Scientist: The surface this antibody Fv covers is a helical face, with both nonpolar and charged side chains, on a WXG100 family type VII secretion target from Mesobacillus zeae.

The target sequence is: MESTETRELSRAFAEATMDAYEKQRKLLSDIQNYANDWSGKARDEFDALVNEVEVLFHHHITDLNDISNELLAAAGEIDRVREEIERQKEQERLRSLTYGASRDFYSV

The starting Fv is: VH: EVQLLESGGGLVQPGGSLRLSCAASGFTFDVFGMNWVRQAPGKGLEWVSSISNDGDSTYYADSLKGRFTISRDNSKNTLYLQMNSLRAEDTAVYYCARWMGPHLDIWGQGTLVTVSS VL: QSVLTQPPSASGTPGQRVTISCTGTSSNIGGYGYLSWYQQLPGTAPKLLIYGINVRPSGVPNRFSGSKSGTSASLAISGLRSEDFADYYCGTEGSDGGTFVFGGGTRLEIK

The predicted pose of the binder on its target:
């Protein structure tokens, strides 16, 4: 609800995005070490499967980043709306002071 | 919205110095590593330098040999490139770009550095 | 100069399909690594076009696609349009994990 909490959640998703990339890098490095002992057609088929899974990982990681960006944009929108509400309240207060001053001025 | 804006480019004589800035907005700056990439007139993209999200790790292209220093101020959402001992071959548009994992997803519009007598 | 080799130019006519190659080594493209493609329209900054082999960021049309086989990667552009006139770069993380390398770039001409 509050823009601060929304920004904290956005940060959490950004951190999760970067952590997922780091974990994926480590996993791929480990898989590469096993695959280095393979060759031929079996290795080619394994590589194709790993690449297919890698693409799916990128799609999921992209979703995390999109959520982070959307939350940050929402926090900015919350701030913008709050500022507009405060501006409207200030205009209403100034209008009341002007009305009161005008009324007092003419009551003589 | 996510934006990067470079500044500090200009005309400088050989042997001179210049500091570039890159102002970031619309994202949580201190989560992401950052990069400088340059492009000489009519040439391709050349990676220059990178810095980790917390500033503890820095990397440089071998061709720079200690003439450039990358830094960041996370309290100001700003990336810097200090360029010393400038040479004619450093003439280029300098872009800042954000690391998104292993790729550069957000780029600034660039700032031109011209090194000429 | 570059670890990644691209043809300096490519061409096609509107409506056709064109491919741009990026050739590396077994330690980068041939391994389980990351490859990305960048588009640079004339007079503009580069932008990310494709990452993670064939993932498109929001706003990139589905006529752009990527693939990888062996030590070579390809960017494919189907339904070629005049606004696709640009320089295209492949890029990958360096072996150190903190560095980056670009291919030499390919200028795509639309005839």

Colleague: The structures and binding effects we discuss are all inferred by computation, not observed. Numbering runs sequentially along each chain. HC and LC mark the binder's heavy and light chains, and residues without either label belong to the target.

Scientist: We begin with HC M100N, in CDR-H3, where the methionine rests against Tyr21 and Asn65. Would it help or hurt the interaction?

Colleague: Hurt, according to the prediction, so the starting design stays. The asparagine only grazes Thr17, Met18, Tyr21 and Asn65. A short, polar amide probably cannot fill the space as a flexible, nonpolar methionine does.

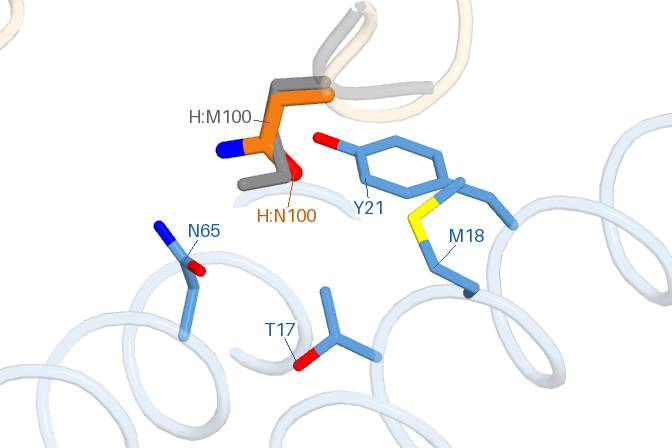
HC M100N near target Thr17, Met18, Tyr21 and Asn65, with the old side chain gray, the new one orange and target residues blue. Only one of the repeated predictions is pictured each time, with dashes for its possible hydrogen bonds; only those that persist from model to model count as bonds in the text.

Scientist: In CDR-H1, HC Thr28 lies against Arg11. Does HC T28I strengthen or weaken the complex?

Colleague: It is predicted to strengthen it, and this becomes the best design so far. Isoleucine keeps Arg11 and adds Ser10, Ala14 and Leu72. Elsewhere, HC Val31 gains packing with Met18, HC His103 with Tyr21, and LC Tyr51 with His58. Replacing a hydroxyl with more hydrocarbon likely suits the patch formed by alanine, leucine and the arginine's nonpolar stem.

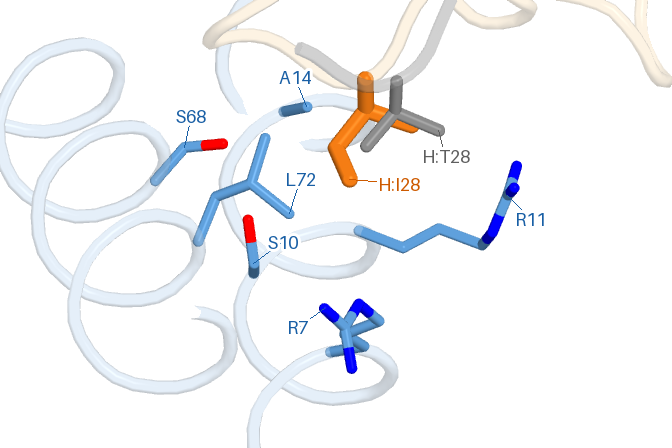
HC T28I among target Arg7, Ser10, Arg11, Ala14, Ser68 and Leu72.

Scientist: LC Gly33, in CDR-L1, has no stable contact with the target. How would you describe the impact of LC G33N on binding?

Colleague: Negligible, the prediction suggests. The asparagine finds no lasting partner either, so we keep glycine.

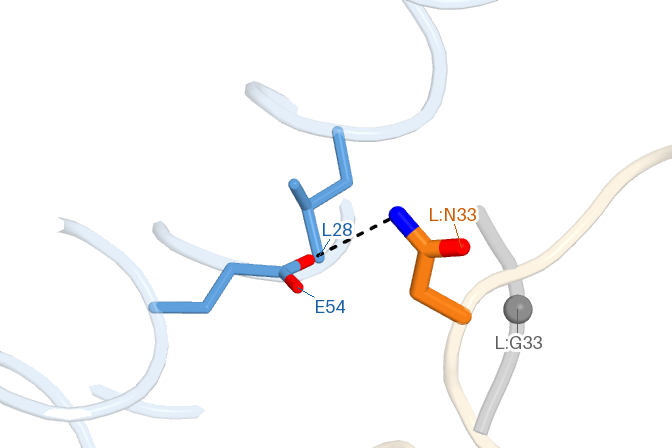
LC G33N with target Leu28 and Glu54.

Scientist: LC Thr99, in CDR-L3, is also out of contact. Say what LC T99S does to the interaction.

Colleague: Nothing notable; the modelled interaction holds. Serine stays clear of the target too, so the missing methyl probably has nothing to affect. Threonine stays.

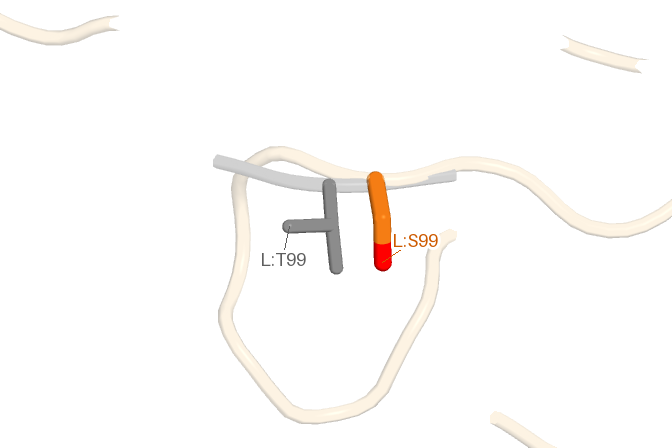
LC T99S, with no target residue close enough to draw.

Scientist: Would HC N53D help or hurt? That CDR-H2 asparagine makes no steady contact.

Colleague: Neither, really, as computed. The new negative charge has no target partner nearby, and the mutation is left behind.

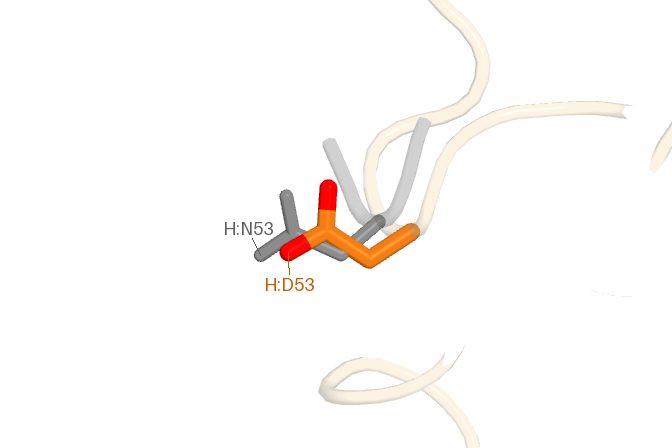
HC N53D, with no target residue near enough to show.

Scientist: HC Phe32, in CDR-H1, sits against Ala14 and Met18. Does HC F32M strengthen or weaken the complex?

Colleague: The prediction says it does neither. Methionine keeps Met18 and lets go of Ala14, while HC Met100 picks up Met18. Nonpolar bulk seems to serve here even without a ring, but we retain phenylalanine.

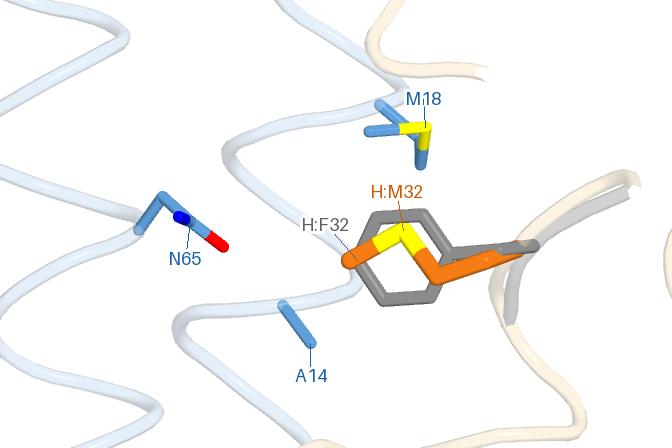
HC F32M beside target Ala14, Met18 and Asn65.

Scientist: In the same loop, HC Asp30 forms a salt bridge with Arg11. What is the impact of HC D30G?

Colleague: Most likely negligible in the modelled complex, although glycine gives up the bridge and contacts nothing steadily. Exposed salt bridges often contribute little because water competes for both charges, which may apply here. Aspartate stays.

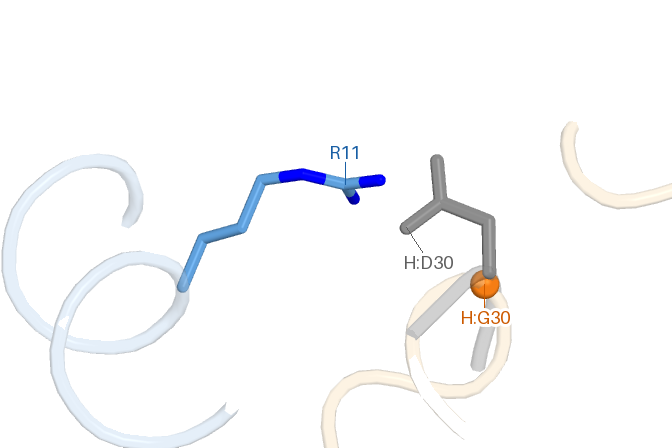
HC D30G with target Arg11.

Scientist: HC Phe27, also in CDR-H1, just brushes Asn69 and Leu72. Say what HC F27Y does.

Colleague: The predicted interaction holds as it was. Tyrosine brushes the same residues, and its hydroxyl appears to find no use, so we don't adopt it.

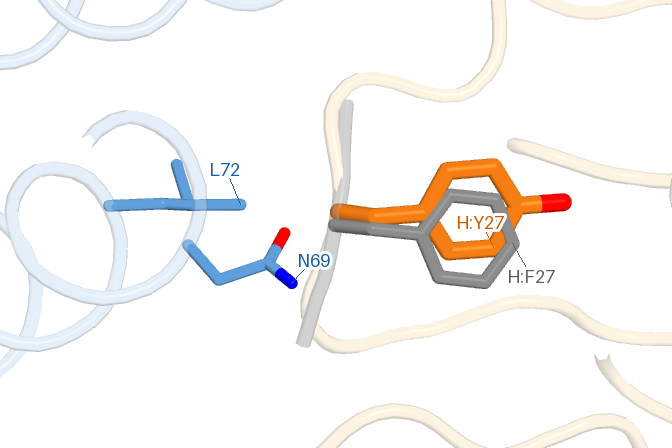
HC F27Y near target Asn69 and Leu72.

Scientist: LC Gly30, in CDR-L1, is in marginal contact with Gln32. Would LC G30R help or hurt?

Colleague: Neither, by the prediction, so glycine remains. Arginine only skims Gln32 and Asn36. Hydrogen bonds appear from HC His103 to Tyr21, LC Tyr51 to His58, and LC Asn54 to Asn51. Those from LC Tyr32 to Gln32 and LC Tyr34 to Gln24 disappear, as does the packing of HC Met100 on Asn65. The gains and losses may simply cancel.

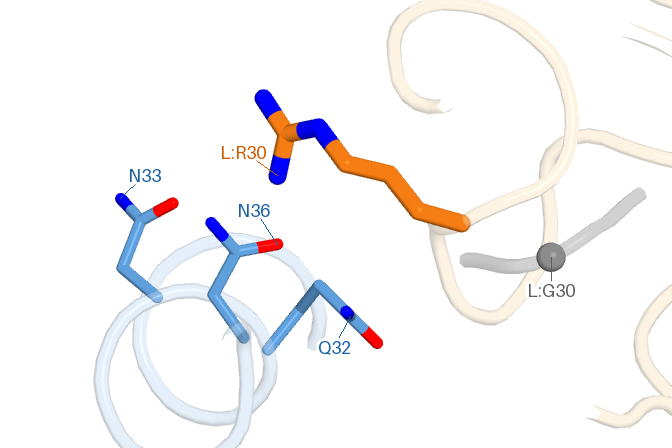
LC G30R near target Gln32, Asn33 and Asn36.

Scientist: In the best design so far, LC Ile53 of CDR-L2 hardly reaches Asn51. Does LC I53V strengthen or weaken the complex?

Colleague: It is expected to do neither. Valine lightly touches Asn51 and Glu54, and trimming such a loosely engaged side chain probably costs little. We keep isoleucine.

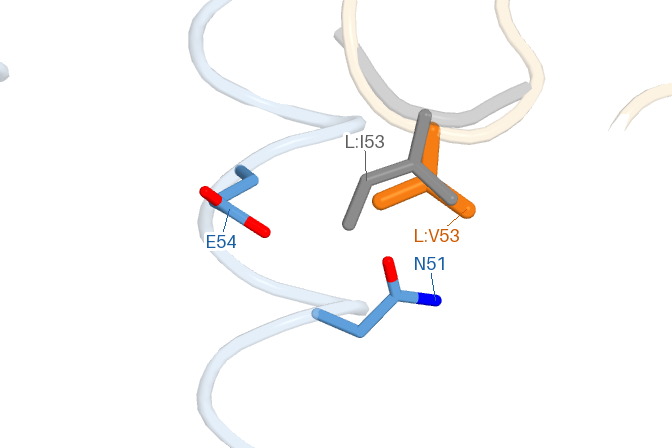
LC I53V with target Asn51 and Glu54.

Scientist: HC Gly26, in CDR-H1, grazes Asn69 and Leu72. How would you describe the impact of HC G26L?

Colleague: Negligible, going by the prediction, and it isn't kept. Leucine still only grazes them. Being near a nonpolar target residue apparently does not guarantee that added bulk will nestle against it.

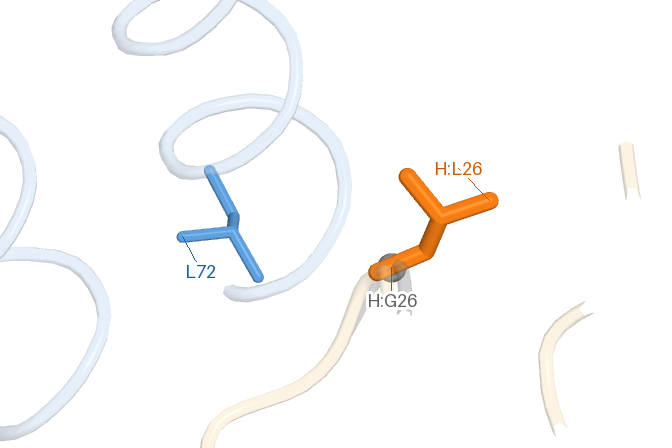
HC G26L near target Leu72.

Scientist: HC His103, in CDR-H3, leans on Tyr21. Say what HC H103P does to the interaction.

Colleague: Nothing notable is predicted, so histidine stays. Proline makes no steady contact, HC Met100 leaves Tyr21, and LC Tyr34 leaves Leu28. Perhaps in compensation, HC Val2 meets Asn69, LC Ile53 settles against Asn51, and HC Arg98 hydrogen-bonds to Asn65.

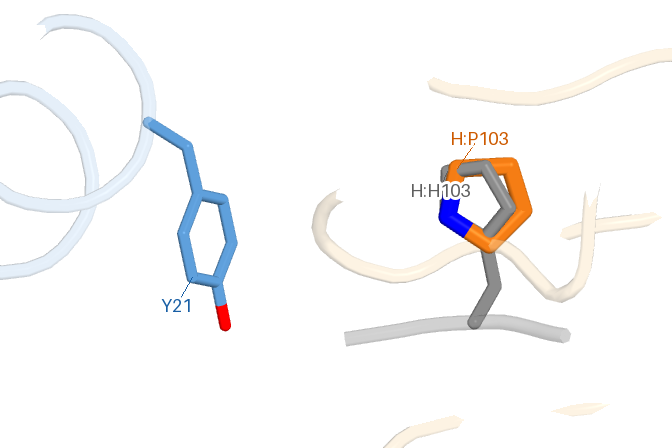
HC H103P with target Tyr21.

Scientist: HC Asp54, in CDR-H2, has no lasting target contact. Would HC D54G help or hurt?

Colleague: Neither, as modelled. Glycine makes none either, which fits this part of the loop lying outside the interface. Aspartate remains.

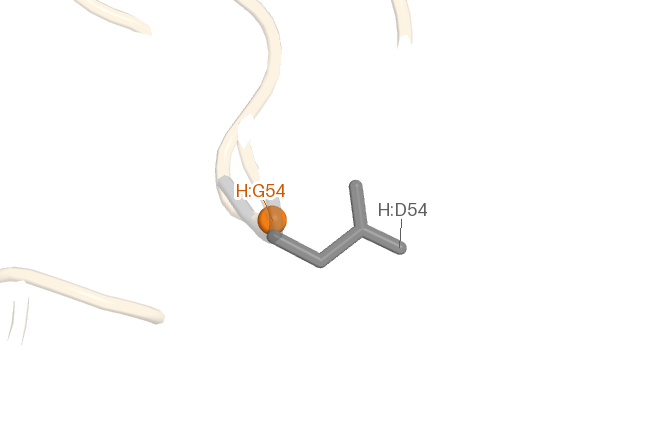
HC D54G, with no target residue within drawing range.

Scientist: LC Tyr34, in CDR-L1, hydrogen-bonds to Gln24 and packs against Gln24, Leu28 and His58. Does LC Y34Q strengthen or weaken the complex?

Colleague: It strengthens the predicted complex, and joins HC T28I in the best design so far. Yet glutamine has no steady target contact. Instead, hydrogen bonds form from the LC Gly30 backbone to Gln32, LC Tyr32 to Arg43, and LC Tyr51 to His58. HC Phe32 loses Ala14, while HC Met100 and HC His103 lose Tyr21. Removing the bulky ring may let the light chain seat itself better, though the local contacts alone don't explain the gain.

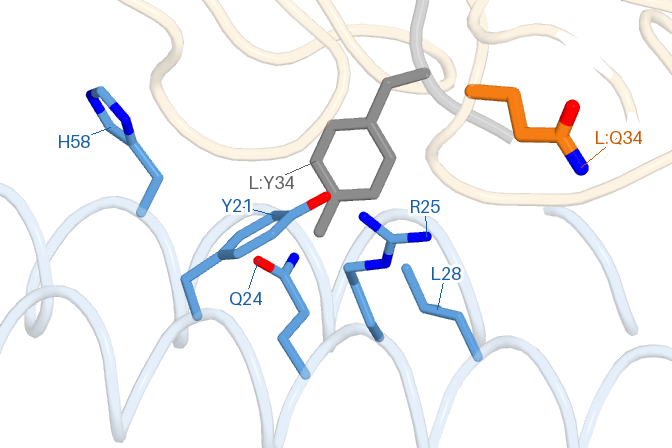
LC Y34Q with target Tyr21, Gln24, Arg25, Leu28 and His58.

Scientist: LC Gly30 now makes backbone hydrogen bonds with Gln32 and Arg43. What impact does LC G30H have?

Colleague: Little or none is predicted. Histidine merely brushes those residues, while HC His103 regains Tyr21, possibly offsetting the lost bonds. As with arginine earlier, a larger side chain brings no benefit, so glycine stays.

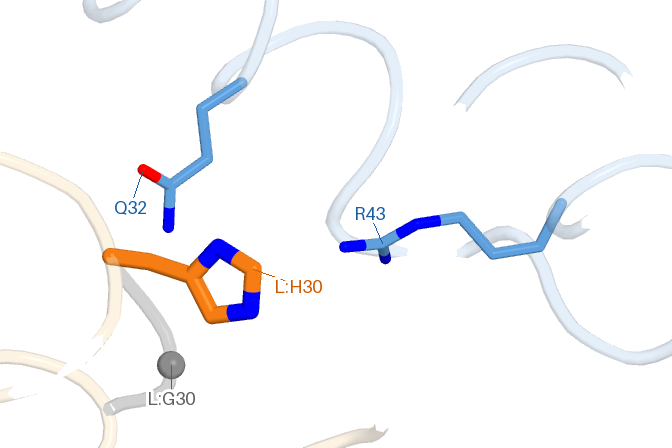
LC G30H near target Gln32 and Arg43, with the old binder laid onto the new pose.

Scientist: LC Tyr32, in the same loop, nestles among Leu28, Ile31, Gln32, Ala35, Phe46, Asp47 and Val50. It hydrogen-bonds to Arg43 and Asp47, and has a backbone hydrogen bond with Gln32. Say what LC Y32W does.

Colleague: It loosens the predicted interaction, so we keep tyrosine. Tryptophan retains only a glancing touch on Gln32. LC Gly30 loses its bond to Gln32, and LC Ile53 comes off Asp47 and Asn51, though HC His103 returns to Tyr21. The indole is probably too large for this niche, and it lacks tyrosine's hydroxyl for the charged residues there.

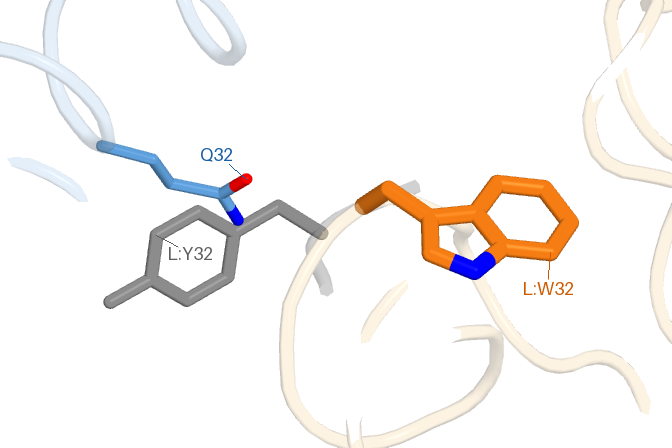
LC Y32W near target Gln32, with the old binder laid onto the new pose.

Scientist: Which design comes out best overall?

Colleague: The one carrying HC T28I/LC Y34Q. It is predicted to bind far better than the start, and its modelled interface is a confident one.

Its sequence is: VH: EVQLLESGGGLVQPGGSLRLSCAASGFIFDVFGMNWVRQAPGKGLEWVSSISNDGDSTYYADSLKGRFTISRDNSKNTLYLQMNSLRAEDTAVYYCARWMGPHLDIWGQGTLVTVSS VL: QSVLTQPPSASGTPGQRVTISCTGTSSNIGGYGQLSWYQQLPGTAPKLLIYGINVRPSGVPNRFSGSKSGTSASLAISGLRSEDFADYYCGTEGSDGGTFVFGGGTRLEIK

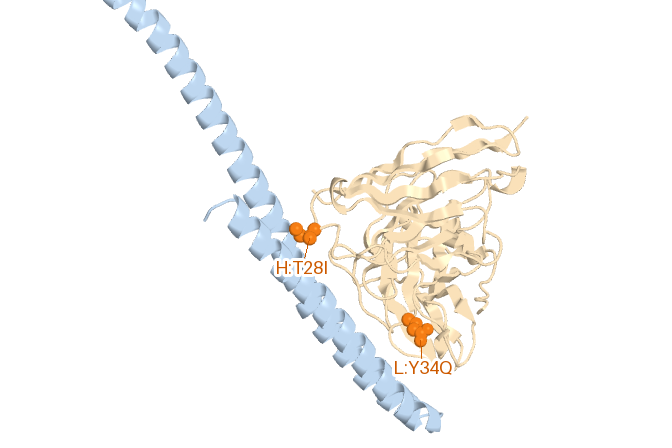
The whole final complex, with the target pale blue, the binder pale orange and the side chains that differ from the start as orange spheres.

Scientist: So what does this target want from a binder?

Colleague: The predictions favor nonpolar heavy-chain contacts: isoleucine at HC 28 against Ser10, Arg11, Ala14 and Leu72, phenylalanine or methionine at HC 32 against Met18, and methionine at HC 100, which ends up against Thr17. HC Val31 and HC Pro102 extend that coverage to Glu15 and Tyr21.

On the light chain, they favor tyrosine at LC 32, with a ring for the niche around Leu28, Ile31, Phe46 and Val50 and a hydroxyl for Arg43 and Asp47. They also prefer glutamine to tyrosine at LC 34. LC Tyr51, LC Ile53 and LC Val55 cover the helix from Asp47 to His58, and LC Glu93 pairs with Arg25, though their individual contributions are unsettled.

They argue against asparagine at HC 100 and tryptophan at LC 32. Little is expected from the HC Asp30 salt bridge, or from adding bulk or charge at positions that scarcely reach the target.